The target is a bacterial nuclear transport factor 2 family protein, or possibly one domain of it: MKQQGQEDNMSRSKPGTAGPLSANAEFDESKMRAFAKHFFDSAESDDKDNFLACFAPEAIIWINTGELELTPSQTAEVLMVQLSGAITDKKYEQRRVNVFPGGFVERHLLCGTRKTDGYRVEMPACLVIEVNDEGKITRIDNYEDSAKAAEFYE

The starting design is a 64-residue minibinder: MSEKRKFVRRFVRKRYPNMPRREQRQLEIVLYIALGGNEKKEGETEEEFADRMLEVIKPYFVKD

In silico complex, binder last:
Amino acid sequence: MKQQGQEDNMSRSKPGTAGPLSANAEFDESKMRAFAKHFFDSAESDDKDNFLACFAPEAIIWINTGELELTPSQTAEVLMVQLSGAITDKKYEQRRVNVFPGGFVERHLLCGTRKTDGYRVEMPACLVIEVNDEGKITRIDNYEDSAKAAEFYE
Amino acid sequence: MSEKRKFVRRFVRKRYPNMPRREQRQLEIVLYIALGGNEKKEGETEEEFADRMLEVIKPYFVKD
Repeated sequence: MKQQGQEDNMSRSKPGTAGPLSANAEFDESKMRAFAKHFFDSAESDDKDNFLACFAPEAIIWINTGELELTPSQTAEVLMVQLSGAITDKKYEQRRVNVFPGGFVERHLLCGTRKTDGYRVEMPACLVIEVNDEGKITRIDNYEDSAKAAEFYE
Repeated sequence: MSEKRKFVRRFVRKRYPNMPRREQRQLEIVLYIALGGNEKKEGETEEEFADRMLEVIKPYFVKD
């Protein structure tokens, strides 16, 4: 099994240049992973200020259910007021993140216990998230299990 | 479609008959969410509850 690092950049080691990345693109995988964690931790804990600070001013969140297009403020209302009003123990479980230049994809289960009857809902989702050069989200494409999404509010 | 979703659809269409269907559909989804995220008051009818929730969400989803 080859060890990383000895072969990948030897013949192509130039400052500021990497394959499909431009010379102006500097990608830090560790920082993008930390950002992804911070974003969903903020949503999980209903930390509205930290959540909203993750977005560029013009950001749009698209949700496949109903093909909704929400602003960050509208998204915070849905996630932190309406959802947290319907459930307890809101948590993003089984988070799997793939990071790349320009953003990341996260897969998870959004989980909670309905206040009305104690039923536990686990909603799988896949989010494609675009991040600009200033480290701000410009777009989220949210693909969720729409039937499970509705169960939170039954 | 659940009875709650059918009610919400009729409610939105009755109150906003001239709103484009895309916007009605968005409002239907958000109102459905709001009804599930809040509690009906003792003695409140479903229509009264929906009216109250509409006032809560209007600043975010409906322009006057």

The site includes the target's loop residue Thr65, strand residues Leu68 and Leu70, and helical residues Gln82, Ala150 and Tyr153. The binder's second helix supplies much of the starting interface, with help from the first and third. All structures and outcomes here come from a computer model judging predicted complexes, not from measurement. Each candidate is made from, and compared with, the current lead, initially the starting design.

The first candidate carries F61M, in binder helix 3, where Phe61 rests against target Leu70. It ranks lower, and the model cannot place it with confidence. A flexible methionine may cover the leucine less well than a rigid ring does.

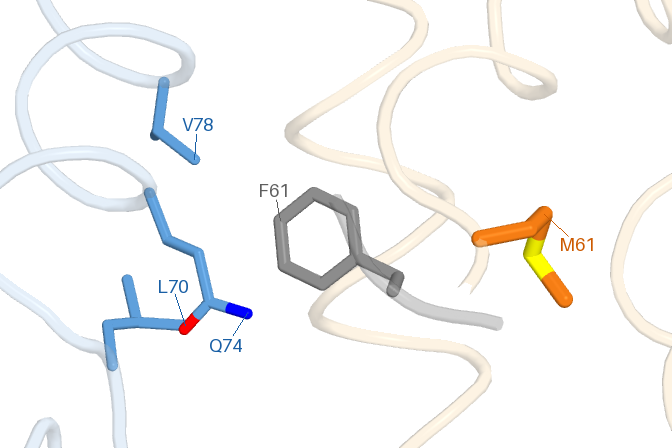
F61M is overlaid on the earlier pose near target Leu70, Gln74 and Val78, with the old side chain gray, the new one orange and target residues blue. These views use one predicted model apiece and draw its polar contacts as dashes; the text counts only contacts that most of the models share.

Next come K4V and I33T together. Binder Lys4, in helix 1, hydrogen bonds to the backbone of target Tyr153, while Ile33, in helix 2, lies against target Gln82 and Tyr153. Predicted affinity is about unchanged, and the current lead stays. The binder sits differently, with Val4 making no lasting contact and Thr33 meeting target Glu77 and Val78. The new contacts may offset those lost.

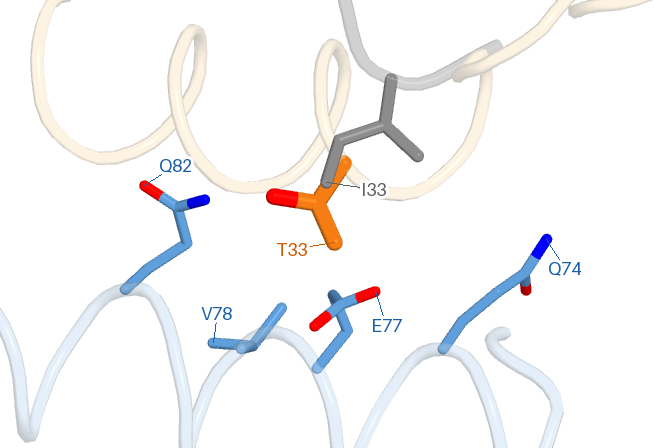
I33T is shown near target Gln74, Glu77, Val78 and Gln82, with the old binder overlaid on the new pose.

I33Y puts an aromatic ring in place of that same isoleucine, beside target Gln82 and Tyr153. This candidate ranks lower. No reliable pose emerges, perhaps because tyrosine is too bulky for the space.

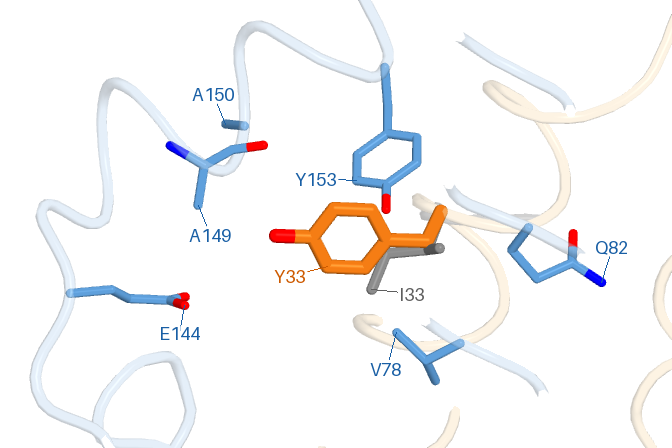
I33Y is laid onto the earlier pose among target Val78, Gln82, Glu144, Ala149, Ala150 and Tyr153.

Q26E gives a negative charge to a helix 2 position whose glutamine touches target Leu68. Predicted affinity is lower, and the binder's placement is uncertain. The shape hardly changes, so the likely cost is holding a charge against a leucine on an already acidic strand.

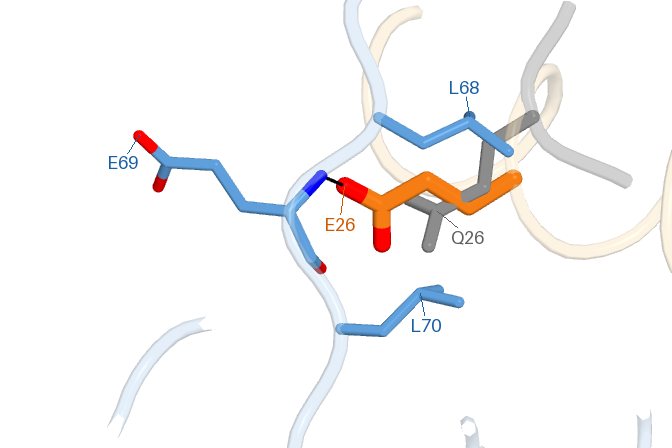
Q26E appears beside target Leu68, Glu69 and Leu70.

F61Y adds a hydroxyl to the binder ring that contacts target Leu70. The candidate ranks lower, with no dependable pose. The hydroxyl may crowd the contact or be buried without a hydrogen-bond partner.

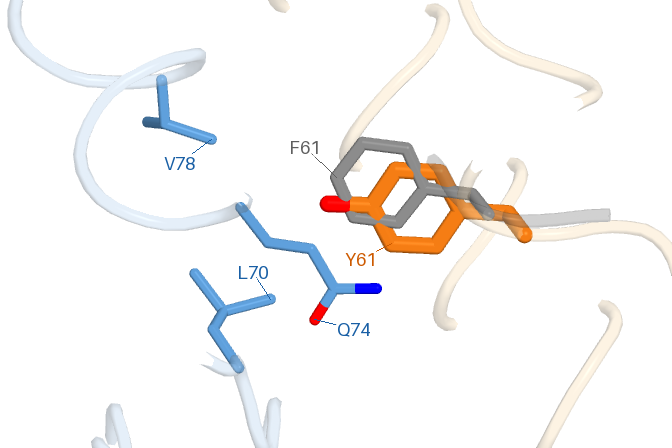
F61Y is overlaid on the earlier pose by target Leu70, Gln74 and Val78.

V8A and V62I shrink a side chain in binder helix 1 and enlarge one in the loop after helix 3. Neither valine consistently touches the target. Predicted affinity is far higher, and this candidate becomes the current lead. The new residues make no steady contact either, but binder Arg25 gains a hydrogen bond to the backbone of target Gly66. Binder Tyr32 and Phe61 lose their packing against target Ala150 and Leu70, respectively. The mutations may adjust how the helices settle, though the contacts do not explain so large a gain, and neither mutation can be credited alone.

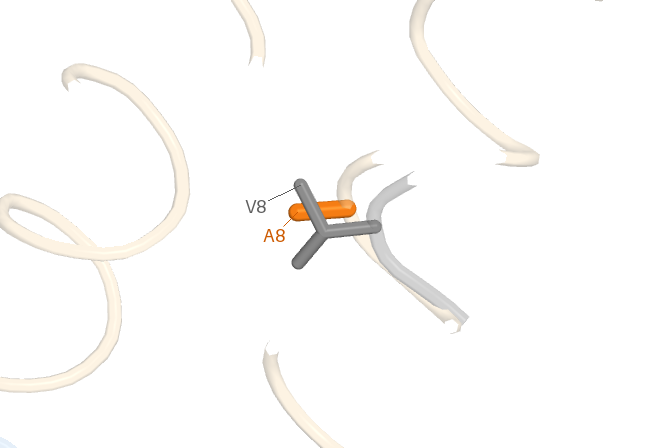
V8A is shown with no target residue near enough to draw.

S2A and R22S change two polar binder residues. Ser2, in the opening loop, hydrogen bonds to target Glu154, and Arg22, in helix 2, forms a salt bridge with target Glu67. The pair ranks far lower and cannot be confidently positioned. Removing partners for both glutamates is a plausible cause, although each mutation's share is unknown.

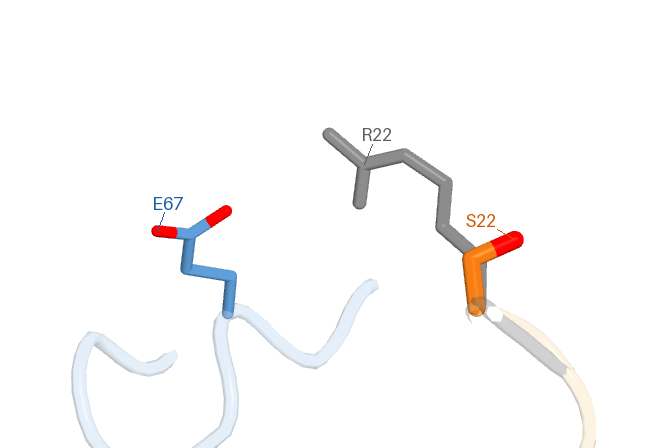
R22S is laid onto the earlier pose next to target Glu67.

F61K replaces binder Phe61, which in the current lead lies against target Gln74. Predicted affinity is far lower, and the model settles on no clear pose. A charged, flexible lysine probably cannot reproduce the ring's broad nonpolar surface.

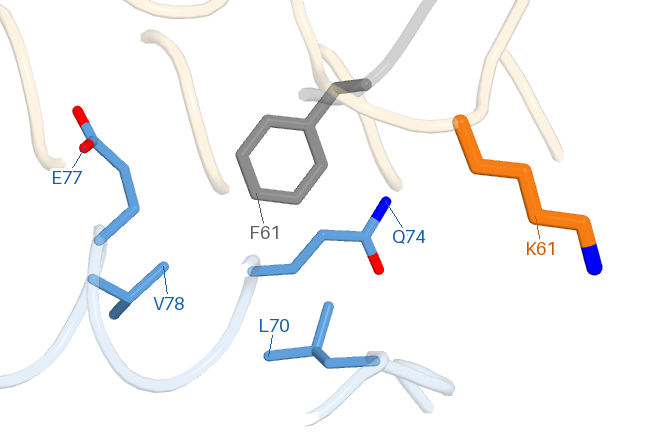
F61K is overlaid on the earlier pose near target Leu70, Gln74, Glu77 and Val78.

I33S puts a small polar residue where binder Ile33 now nestles among target Val78, Gln82 and Tyr153. It ranks far lower, without a trustworthy pose. Serine likely leaves this patch underfilled. The threonine tolerated earlier keeps isoleucine's branching, but it came with another mutation and a different pose.

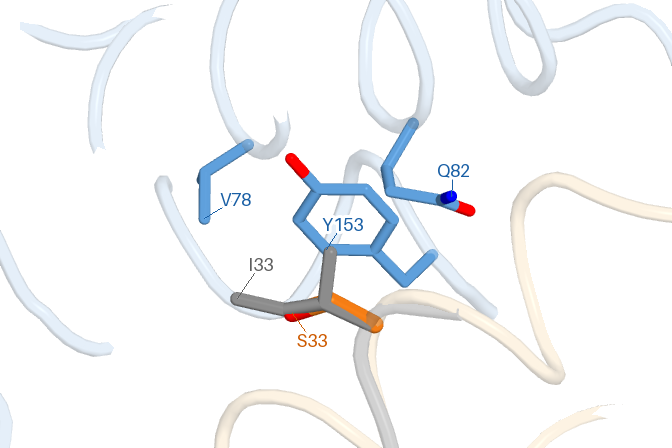
I33S is laid onto the earlier pose among target Val78, Gln82 and Tyr153.

I33G removes the side chain that meets those same target residues. Predicted affinity is far lower here too, and placement is unreliable. Glycine offers almost no packing surface and may also loosen helix 2.

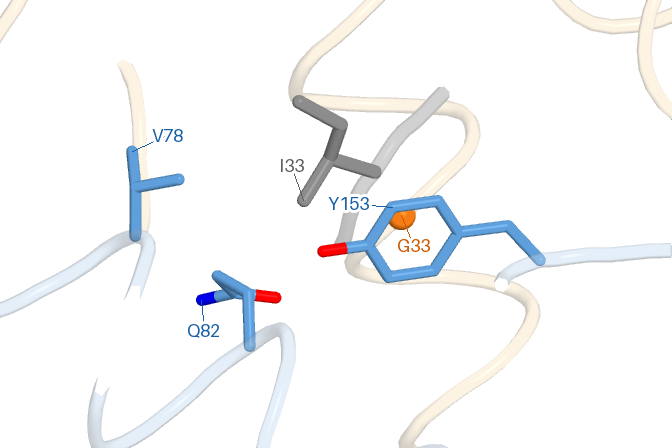
I33G is shown with target Val78, Gln82 and Tyr153.

Another candidate combines R25E and V56P. Binder Arg25, in helix 2, hydrogen bonds to the backbone of target Gly66 and forms a salt bridge with Glu67, while Val56, in helix 3, only grazes target Glu77 and Gln82. It ranks far lower and yields no convincing complex. The reversed charge could repel Glu67, proline could disrupt the helix, or both.

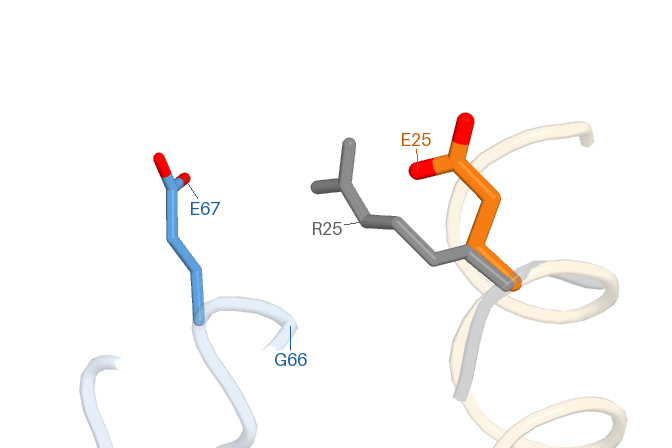
R25E is overlaid on the earlier pose beside target Gly66 and Glu67.

R25K and F61I keep a positive charge where the binder meets target Gly66 and Glu67, and a nonpolar group where it meets Gln74. Predicted affinity is far lower, with the pose left uncertain. Shape may matter beyond chemical class, since lysine lacks arginine's spread of hydrogen-bond donors and isoleucine lacks a flat ring. Either mutation could be responsible.

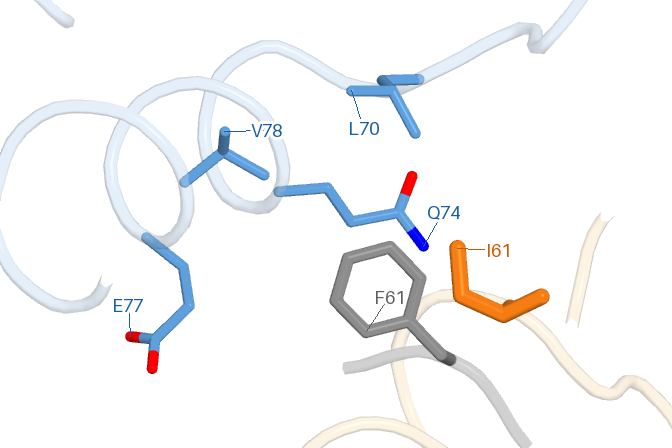
F61I appears near target Leu70, Gln74, Glu77 and Val78.

E55D shortens an acidic side chain in binder helix 3 that has no regular contact with the target. The candidate ranks higher and becomes the current lead. Asp55 makes no regular contact either, and binder Arg22 loses its salt bridge with target Glu67, so the contacts do not account for the gain.

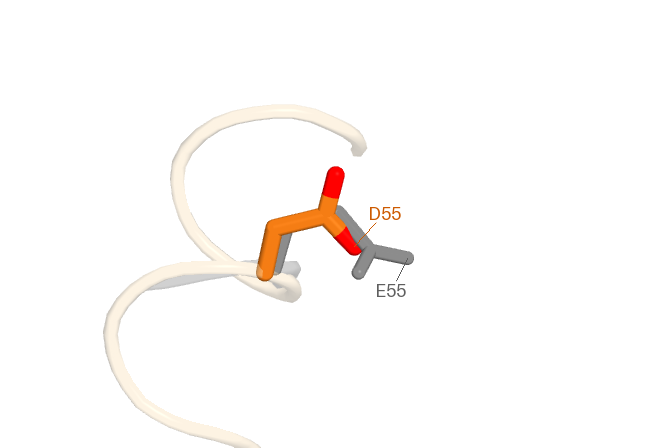
E55D is shown with no target residue within drawing range.

Y32M changes a helix 2 tyrosine that lies against target Tyr153 and Glu154 and hydrogen bonds to Glu154 and the backbone of Ala150. Predicted affinity is lower. Met32 touches target Ala150 and Tyr153 but makes neither hydrogen bond. Elsewhere, binder Gln26 gains hydrogen bonds to the target backbone at Gly66 and Glu67, binder Arg22 loses its bond to the Glu67 backbone, and binder Ile29 shifts from target Leu68 to Thr65. These adjustments apparently cannot make up for tyrosine's ring and hydroxyl.

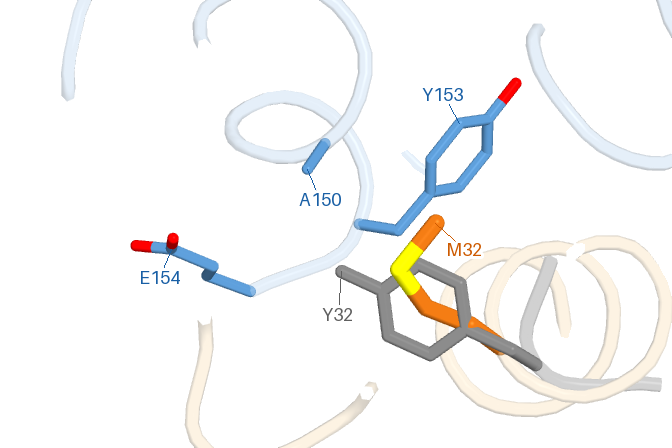
Y32M is shown against target Ala150, Tyr153 and Glu154.

A34F enlarges a helix 2 alanine that only brushes target Gln82. This candidate ranks higher and takes over as the current lead. Phe34 presses against target Glu77 and Gln82, probably covering side-chain carbons that alanine could hardly reach. Binder Arg22 trades its hydrogen bond to the backbone of target Glu67 for packing and a salt bridge with that residue. Binder Gln26 gains a bond to the backbone of target Gly66, while binder Ile29 leaves target Leu68.

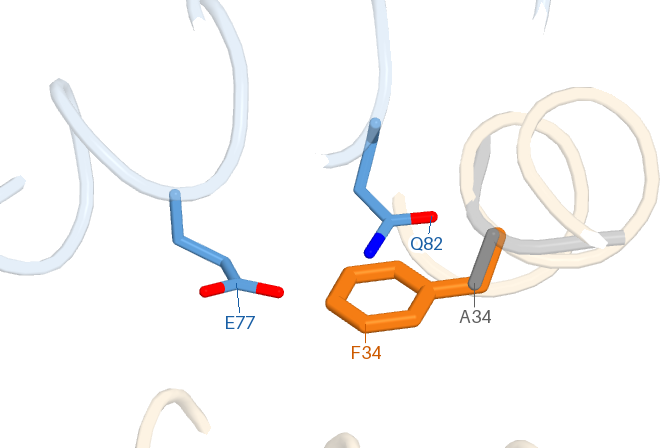
A34F appears beside target Glu77 and Gln82.

F34E swaps that ring, lying against target Glu77 and Gln82, for a carboxylate. Predicted affinity is far lower, and the model finds no secure placement. Lost packing and repulsion from Glu77 are both likely contributors.

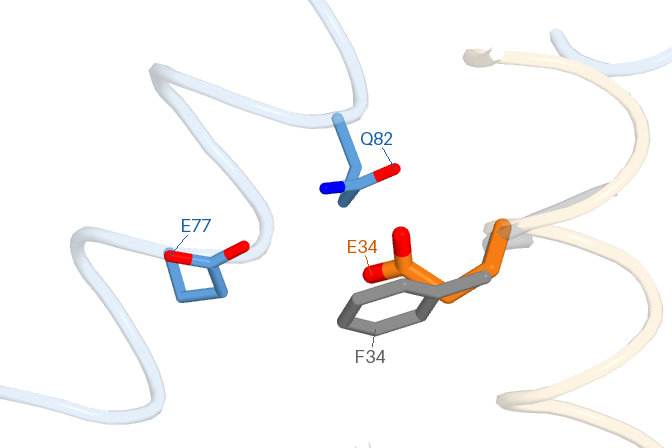
F34E is laid onto the earlier pose by target Glu77 and Gln82.

The best design overall carries V8A, A34F, E55D and V62I. It ranks far higher than the start, and its interface is predicted with confidence.

Its sequence is: MSEKRKFARRFVRKRYPNMPRREQRQLEIVLYIFLGGNEKKEGETEEEFADRMLDVIKPYFIKD

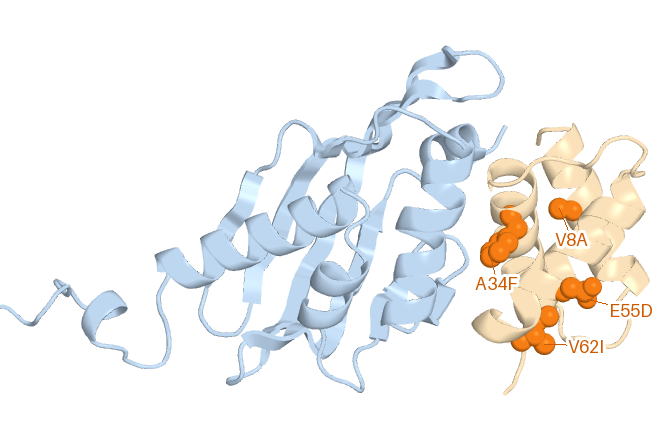
The whole final complex shows the target in pale blue, the binder in pale orange and side chains that differ from the start as orange spheres.

The predictions favor a binder whose second helix carries the interface. At one end, they favor arginines at positions 22 and 25 near target Glu67, although both were changed only in paired mutations and Arg25 is not among the final contacts. Neutral Gln26 bonds to the target backbone at Gly66 and Glu67, and Ile29 covers target Thr65. Farther along, they favor tyrosine at 32 for packing and hydrogen bonds around target Ala150, Tyr153 and Glu154, a medium-sized branched isoleucine at 33 against target Gln82 and Tyr153, and phenylalanine at 34 against target Glu77 and Gln82.

Around this core, binder Phe61 is preferred as a plain aromatic ring over target Leu70 and Gln74. Binder Ser2, Lys4, Asn38 and Tyr60 add hydrogen bonds to target Glu154, Tyr153, Gln82 and Gln74, respectively. Away from the contacts, the model prefers Asp55 and the pairing of Ala8 with Ile62. It disfavors acidic residues at 26 and 34, methionine at 32, tiny or bulky side chains at 33, and every replacement tried at 61. An acid at 25 and a proline in helix 3, tested only together, also look best avoided.